The binder, an antibody Fv, covers a surface of the bacterial flagellar assembly factor FliW made of a short helix, the long loop after it and the start of a strand. All structures and binding effects here are computed, not measured.

Target sequence: MKGNEASGGRTIKTLQFGELTFEDKHIFHFENGLLGFEELHDFVLISEEETLPFKWLLSVEKPEIGFPMLSPWHIDLNYDPGENFNLKKLVIMSVITLEDEAGIMTANLKAPVVLDVENQKGEQVILPTDRYSPNHAITHKEKKEN

Starting design: VH: QVQLQESGPGLVKPSETLSLTCTVSGFIHIHIQLHWVRQAPGKGLEWLGVIFLRIITFYNTPFTSRLTISVDTSKNQFSLKLSSVTAADTAVYYCARNDGQGRVHWGQGTLVTVSS VL: EIVLTQSPDFQSVTPKEKVTITCRASQSVGTALHWYQQKPDQSPKLLIKHASRLQSGIPSRFSGSGSGTDFTLTINSLEAEDAATYYCQQSTGTSITFGQGTKLEIK

Backbone model:
């Protein structure tokens, strides 16, 4: 899908969100892509009020591919990515995997997505600690039930 | 260094709302956690709740119906409101800041007495 | 709710001796257990995070160990300035609790 020039933004057709319009300043470049999707390099970050607290990372190259993400501190207040990140400038998010049948979600706390908003770059980083699981179970039904 | 300072009235009447403000030196970035903790005279520490990402709150279960925590990043302040107070809410109230990497800074605390 | 139980509640200790304080969690907290020092009329001060990581500016005589449910704070060669109340604190998921405290006094 070509960009939308009428409002100064680009428009893509997505499976999950229908037609979305965004500006070039919202595109993050992932030099090495994401784990399992190393060929995809350009992503738009989508934060919609209706889907809070989730944020979505959608591929510009393949708009049918998207990754819901959640702050790891929303899952674990004790989350500590280590000393190598300047959290004054970086946004850290965990990729969420949705299970089809049981309503169980998992979060990749081991390999967070790190976004540098100022430079419009992103990276999925494997943390050097053994503390965190790449498939940490989230019992999201607790939040919905009560 | 990061500095935190609690402020508010030292005396609150029963059944009224206790309101406190914590002023934080420096920038409140998106990953900062802002906590309230209290300590009744001669007792241990009791966690009340946290706000982070400017809007996400978790409250200690006994306080969920009475406690509101909010932040105003333009003023580098965050606040506690505790409704329907009783003498059991008499305590030193601390604010605390966790930078998301486990570095924690505490305010000096402010005593709030609930009395007629 | 995860309950943290410290032992002992109180200890009177001779300077330069080794002190051991324990914290037991009612269920596993992995390594999400932290230690605080609180001196009279002062705010709490973080000593150790994640069971064993000594914080910057804290004397090396302090150390922590443990995982799961059983944790230990050790002070090698106690100094007079170490007279304080010590708290363990856990954070798992969206829950934070403190132990009841251990008060150390110097003989």
């Amino acid at each position: 899908m070509k960009g939308n020039e009428a409002s100064g933004g680009r428009t893509i057709k997505t499976l999950q969100f229908g037609e979305l319009t965004f500006e070039d300043k919202h595109i993050f470049h992932f030099e090495n892509g994401l784990l399992g999707f190393e060929e995809l390099h350009d992503f738009v970050l989508i934060s919609e009020e209706e889907t809070l607290p989730f944020k979505w990372l959608l591929s510009v190259e393949k708009p049918e591919i998207g990754f819901p993400m959640l702050s790891p501190w929303h899952i674990d207040l004790n989350y500590d990515p280590g000393e190598n990140f300047n959290l004054k400038k970086l946004v850290i998010m965990s990729v969420i995997t949705l299970e089809d049948e049981a309503g169980i979600m998992t979060a990749n706390l081991k390999a967070p997505v790190v976004l540098d908003v100022e430079n419009q770059k992103g990276e999925q980083v494997i943390l050097p600690t053994d503390r965190y699981s790449p498939n940490h179970a989230i019992t999201h039904k607790e939040k919905k039930e009560n | 260094q990061v500095q935190l300072q609690e402020s508010g009235p030292g005396l609150v009447k029963p059944s009224e709302t206790l309101s406190l403000t914590c002023t934080v030196s420096g920038f409140i970035h998106i990953h900062i956690q802002l906590h309230w903790v209290r300590q009744a005279p001669g007792k241990g520490l009791e966690w009340l709740g946290v706000i982070f990402l400017r809007i996400i709150t978790f409250y200690n279960t006994p306080f969920t119906s009475r406690l509101t925590i909010s932040v105003d990043t333009s003023k580098n302040q965050f606040s506690l409101k505790l409704s329907s107070v009783t003498a059991a809410d008499t305590a030193v109230y601390y604010c605390a800041r966790n930078d998301g990497q486990g570095r924690v800074h505490w305010g000096q605390g402010t005593l709030v007495t609930v009395s007629s | 709710e995860i309950v943290l139980t410290q032992s002992p509640d109180f200890q009177s200790v001779t300077p330069k001796e080794k002190v051991t304080i324990t914290c037991r969690a009612s269920q596993s907290v992995g390594t999400a257990l932290h230690w605080y020092q609180q001196k009279p009329d002062q705010s709490p001060k973080l000593l150790i995070k994640h069971a064993s990581r000594l914080q910057s500016g804290i004397p090396s005589r302090f150390s922590g160990s443990g995982s799961g449910t059983d944790f230990t704070l050790t002070i090698n060669s106690l100094e007079a300035e170490d007279a304080a109340t010590y708290y363990c604190q856990q954070s798992t998921g969206t829950s934070i609790t403190f132990g009841q405290g251990t008060k150390l006094e110097i003989k």

Numbering is sequential along each chain. Binder residues are marked heavy or light, and all others belong to FliW. The starting design is the first running best.

Would the mutant with heavy L53G/G100R and light H34Y/S91D outcompete the running best?

Prediction: No, it would plausibly lose badly. Light His34 and Ser91 both hydrogen-bond to Asn78, heavy Gly100 lies near Trp73 and Leu87, and heavy Leu53 grazes Ser71. The mutant cannot be placed reliably, so crowding and disrupted hydrogen bonds are only possible explanations.

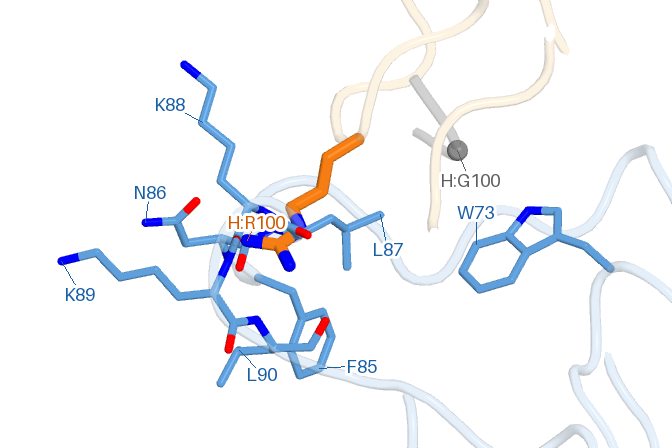
Heavy G100R is overlaid on the earlier pose near Trp73 and Leu87, with the old side chain gray, the new orange and target residues blue. The close-ups each come from a single predicted structure, whose polar contacts are dashed; the text follows the consensus of the predictions, so the two can differ.

I can only afford mutants that improve binding. Does heavy Q101A qualify?

Prediction: It doesn't; modelled binding goes down. In CDR-H3, heavy Gln101 hydrogen-bonds to the backbone of Gly82 and Phe85 and rests against Leu87. The new pose is uncertain, but a methyl side chain cannot make those bonds, which probably explains the loss.

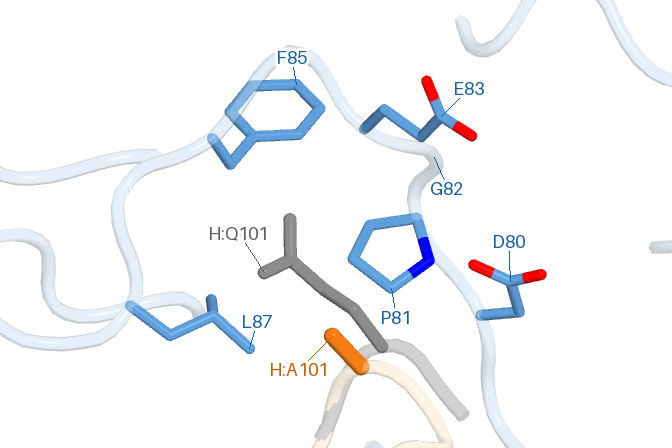
Heavy Q101A is shown with Gly82, Phe85 and Leu87.

Should heavy F52H with light A32Y/G93L/T94Y enter affinity maturation?

Prediction: No; it is expected to undermine binding severely. Heavy Phe52 covers Trp73, His74 and Leu77. Light Ala32 meets Asn78, light Gly93 shares a backbone hydrogen bond with Leu77, and light Thr94 lies alongside. No dependable pose emerges; a more polar ring and three bulkier residues may fit this patch poorly.

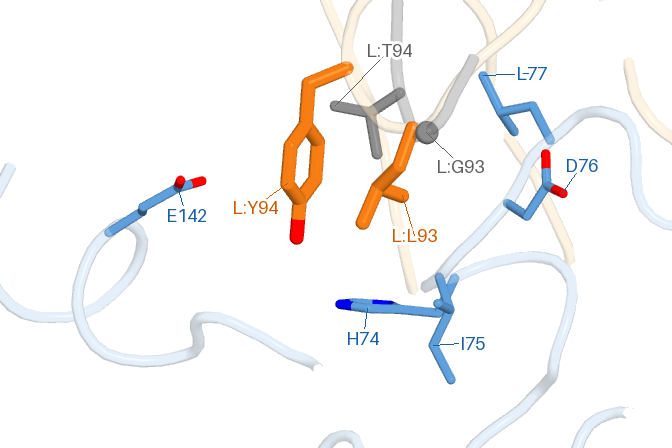
Light G93L/T94Y is overlaid on the earlier pose near His74 and Leu77.

Does light A32S/R53E/Q55M affect how the binder holds FliW?

Prediction: It seems to: computed binding improves greatly, and this becomes the running best. In CDR-L2, light Arg53 pairs with Asp80 but sits near the positive Arg131. Glutamate forms a salt bridge with Arg131 instead, plausibly relieving repulsion, though its effect is not isolated. Light Ser32 trades packing on Asn78 for a brush with Asp76, light position 55 makes no lasting contact, and heavy His31 loses its bond to Ile92.

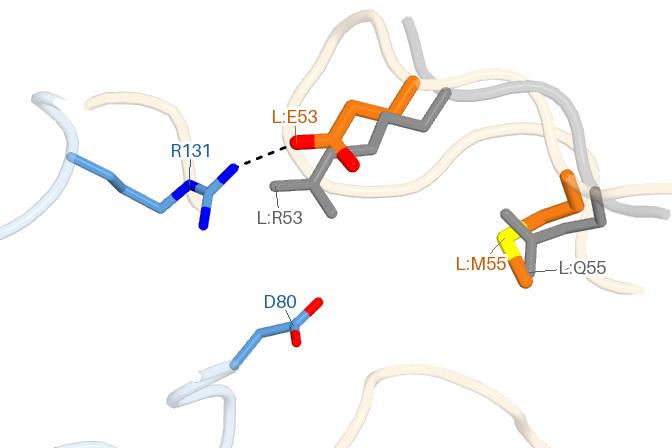
Light R53E/Q55M is shown with Asp80 and Arg131.

If heavy F27K/F58L/R103A and light G93E were the only differences from the running best, would binding stay the same?

Prediction: No, it is expected to fall sharply. The substitutions alter heavy Phe58, which lies against His74 and Leu77, heavy Arg103, which pairs with Glu83, and light Gly93, which bonds to Leu77. Heavy Phe27 has no stable partner. Without a trustworthy pose, the cost cannot be apportioned.

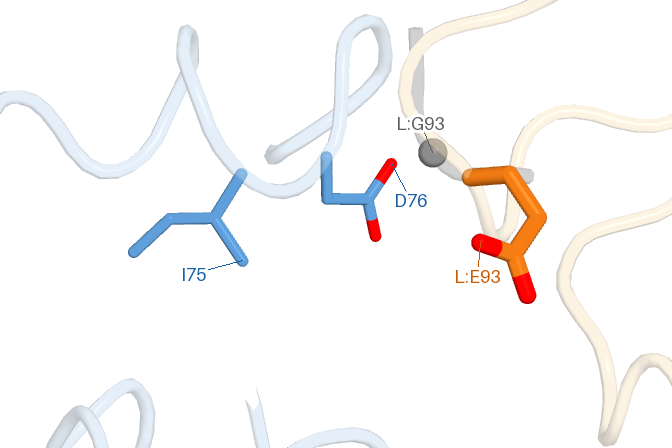
Light G93E is shown with Ile75 and Asp76.

Would heavy H29V/Q101E/G102R beat the running best to the target?

Prediction: No, it would plausibly trail far behind. Heavy His29 contacts Leu87 and Lys88, and heavy Gly102 skims Asp80. The mutant's placement is unresolved, but glutamate cannot donate hydrogen bonds to the loop backbone as heavy Gln101 can, which may contribute.

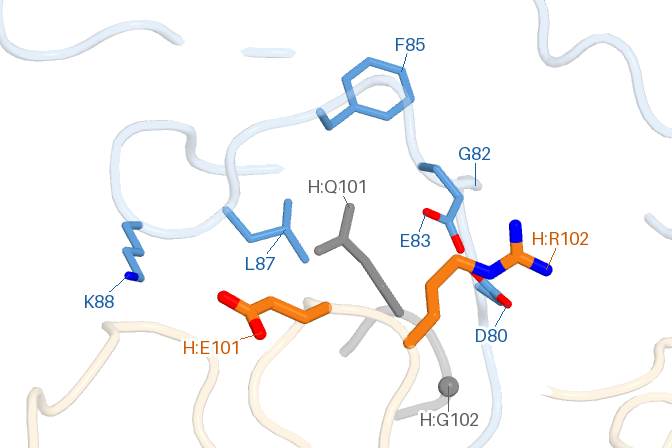
Heavy Q101E/G102R is overlaid on the earlier pose near Asp80, Gly82 and Phe85.

With a budget only for improvements, does heavy R54D qualify?

Prediction: It does; modelled binding goes up, making this the running best. In CDR-H2, heavy Arg54 holds nothing steadily, and aspartate only grazes His74, so the benefit may be indirect. Heavy Phe27 now meets Lys88, light Ser32 bonds to Asn78, and heavy His31 bonds to the backbone of Ile92 instead of Leu90. Heavy His29 loses its bond to Leu87.

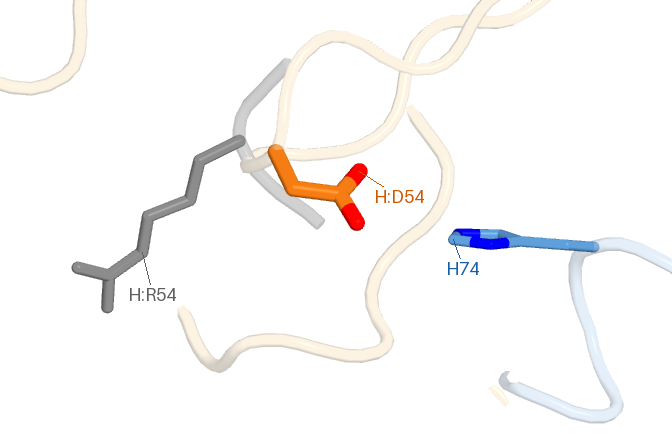
Heavy R54D is shown with His74.

Does heavy Q33N with light H50N/G93Y belong in the maturation round?

Prediction: No; computed binding suffers greatly. Heavy Gln33 and light Gly93 both hydrogen-bond to the Leu77 backbone, and neither replacement does, perhaps because asparagine is too short and tyrosine too bulky. Light position 50 switches its bond from Asp80 to Asn78, while light Ser91 releases Asn78.

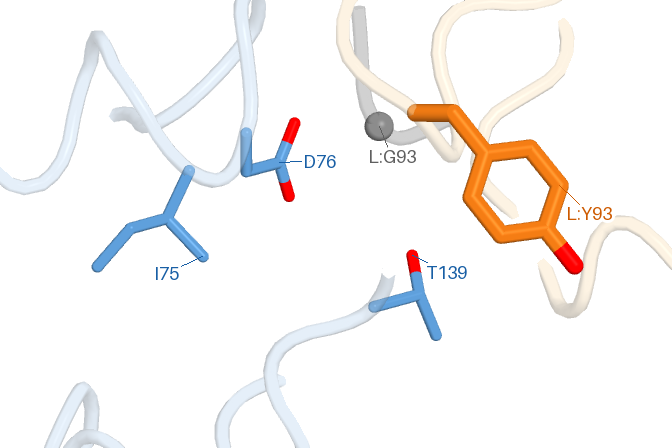
Light G93Y is shown with Ile75, Asp76 and Thr139.

Does heavy T57I make a difference to binding?

Prediction: It doesn't appear to, so the running best stands. Heavy Thr57 has no regular contact. Isoleucine reaches Asn146, and heavy Trp47 gains contact with Leu77. Touching the target's last residue, which may be mobile, probably offers little.

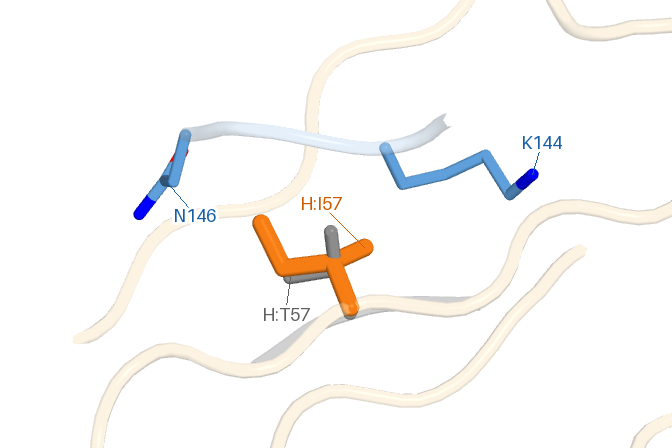
Heavy T57I is shown with Lys144 and Asn146.

With light S32T/G93W/T94D as the only change, would binding hold level?

Prediction: No, modelled binding drops steeply. Light position 32 loses its bond to Asn78, and light Asp94 loses threonine's faint contacts. Light Trp93 leans on Lys141 instead of bonding to Leu77, and the pose shifts. This CDR-L3 turn may need glycine's small size or flexibility.

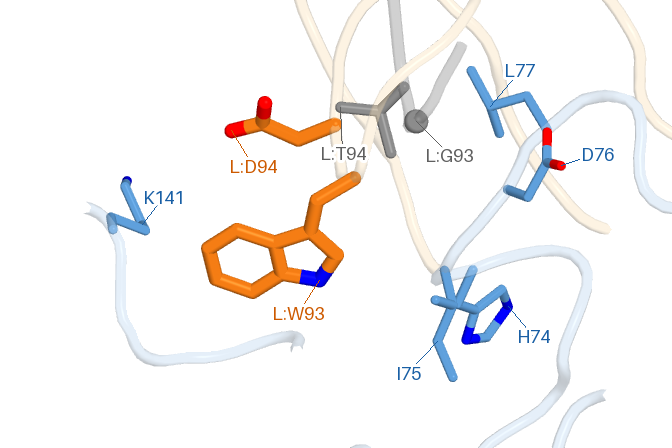
Light G93W/T94D is shown with Leu77 and Lys141.

Would heavy H29F/D99T/G102S with light S91A outcompete the running best?

Prediction: No, it would plausibly lose by a wide margin. Heavy His29 lies against Leu87 and Lys88, while heavy Asp99 and Gly102 only skirt the loop. Alanine removes the light Ser91 hydroxyl that bonds to Asn78, but with no reliable pose the cause stays open.

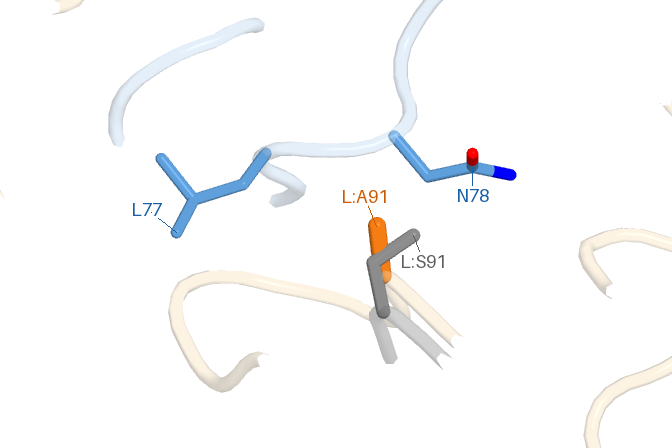
Light S91A is overlaid on the earlier pose near Leu77 and Asn78.

If only improvements get funded, does heavy I55G with light S32A/M55Q/S91V qualify?

Prediction: It qualifies; computed binding rises, and it becomes the running best. Light Ala32 and Val91 give up the serines' hydrogen bonds to Asn78 but pack against it. Light Val91 and Thr94 also settle against Leu77, suggesting that nonpolar enclosure can outweigh those bonds. Neither heavy nor light position 55 contacts FliW steadily, and no substitution can take sole credit.

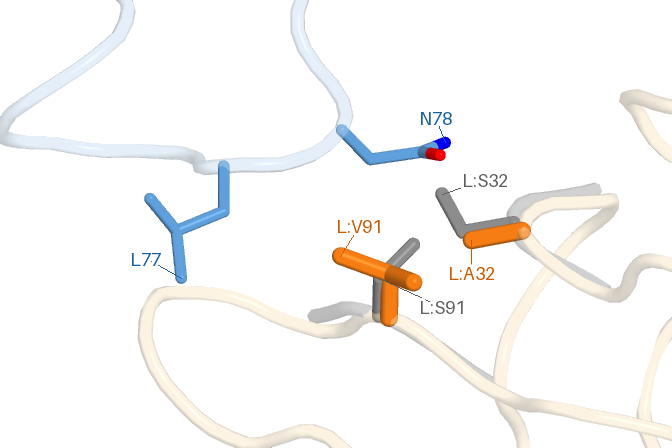
Light S32A/S91V is shown with Leu77 and Asn78.

Should heavy H29Q/Q101R/R103K with light A32S go forward to maturation?

Prediction: No; it is expected to weaken binding greatly. Heavy Arg101 keeps the Phe85 bond and touches Glu83 but loses the Gly82 bond, and heavy Gln29 lets go of Leu87. Light His50 loses its Asp80 bond, while heavy position 103 is unengaged either way. New bonds from light Ser32 to Asn78 and heavy Asp54 to His74 apparently cannot compensate.

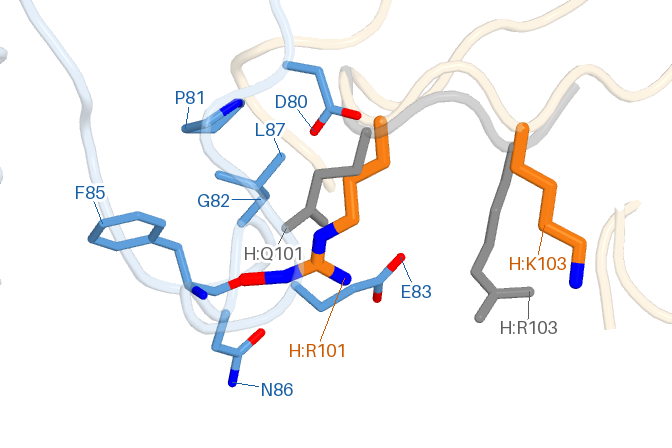
Heavy Q101R/R103K is shown with Gly82, Glu83 and Phe85.

Does light H50V alter how well the binder binds?

Prediction: Apparently not, and the running best is kept. Light His50 bonds to Asp80 and rests on Arg131, whereas valine only brushes Asn78 and Arg131. The salt bridge from light Glu53 also disappears, suggesting that these contacts are dispensable.

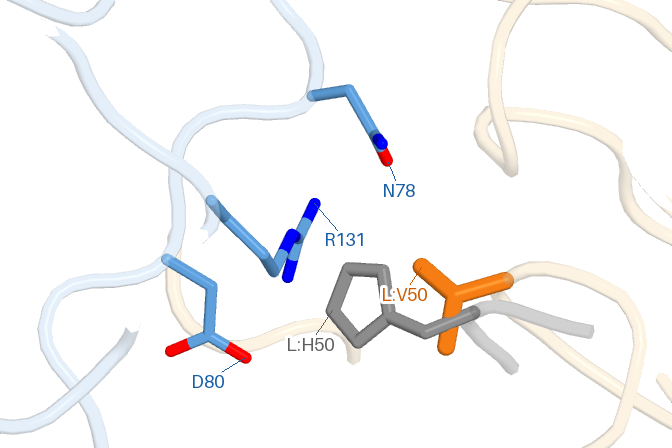
Light H50V is shown with Asn78, Asp80 and Arg131.

If heavy H29F/Q33Y/V50L/G100F were the only difference, would binding remain the same?

Prediction: No, modelled binding decreases greatly. All three new rings press on Trp73, and heavy positions 33 and 50 still hold Leu77. However, hydrogen bonds vanish from heavy position 100 to Trp73, heavy Gln101 to Gly82 and light His50 to Asp80, and heavy Phe58 leaves His74. Despite new bonds to Ser71 and His74, the bulk may distort the fit.

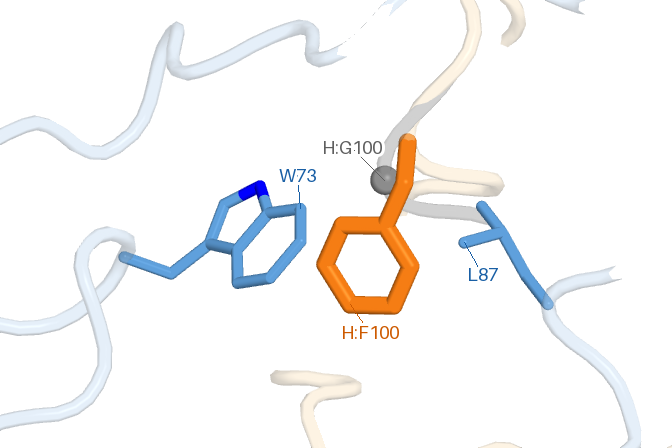
Heavy G100F is shown with Trp73 and Leu87.

Would heavy H31W/Q33P with light H50S win out over the running best?

Prediction: No, it would plausibly lose heavily. Heavy Trp31 reaches Lys55, Ser71 and Met93 but abandons histidine's contacts with Leu87 and Ile92. Heavy Pro33 meets Trp73 instead of bonding to Leu77, and light Ser50 drops the Asp80 bond. Heavy Gly100 and Gln101 lose bonds to Trp73 and Phe85, respectively. The new contacts seem a poor exchange.

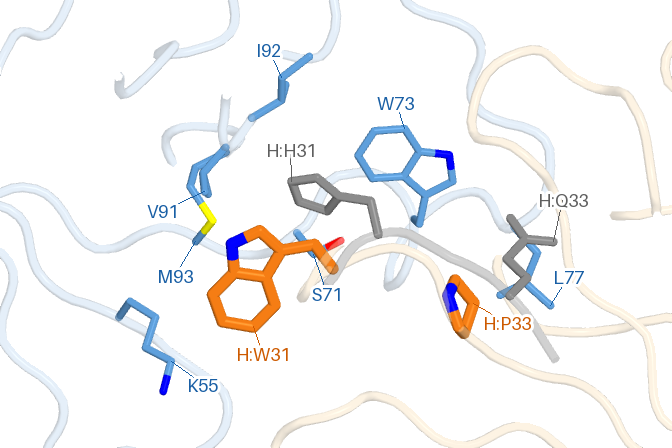
Heavy H31W/Q33P is shown with Ser71, Trp73, Leu77 and Ile92.

The best design overall carries heavy R54D/I55G and light R53E/S91V, with light positions 32 and 55 back at their starting residues. It has a confidently modelled interface and is predicted to bind far better than the start.

Final design: VH: QVQLQESGPGLVKPSETLSLTCTVSGFIHIHIQLHWVRQAPGKGLEWLGVIFLDGITFYNTPFTSRLTISVDTSKNQFSLKLSSVTAADTAVYYCARNDGQGRVHWGQGTLVTVSS VL: EIVLTQSPDFQSVTPKEKVTITCRASQSVGTALHWYQQKPDQSPKLLIKHASELQSGIPSRFSGSGSGTDFTLTINSLEAEDAATYYCQQVTGTSITFGQGTKLEIK

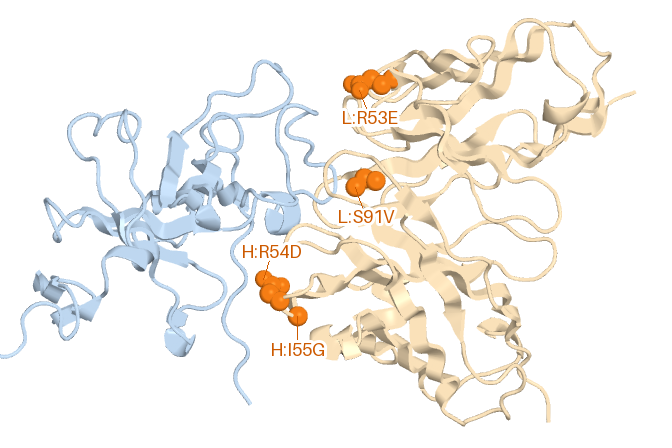
The final complex shows FliW in pale blue and the binder in pale orange, with side chains that differ from the start as orange spheres.

The predictions favor a binder that surrounds Leu77 with nonpolar side chains, including heavy Val50 and Phe52 and light Val91 and Ile96, while heavy Ile56 and Phe58 cover His74. They also favor polar groups that reach the target's backbone: heavy His31 to Ile92, heavy Gln33 to Leu77, and heavy Gln101 to Gly82 and Phe85. Of these three, only heavy Gln101 is tested alone. Light His34 supplies a hydrogen bond to Asn78, and heavy His29 covers Leu87 and Lys88.

Acidic residues are preferred to arginine at heavy position 54 and, less certainly, light position 53, where avoiding repulsion from Arg131 may matter more than forming a salt bridge. Light position 50 tolerates valine, and heavy position 57 isoleucine. The predictions argue against replacing heavy Gln101 or enlarging heavy Gly100, heavy Gly102 or light Gly93, although the evidence for these glycines comes entirely from combined substitutions.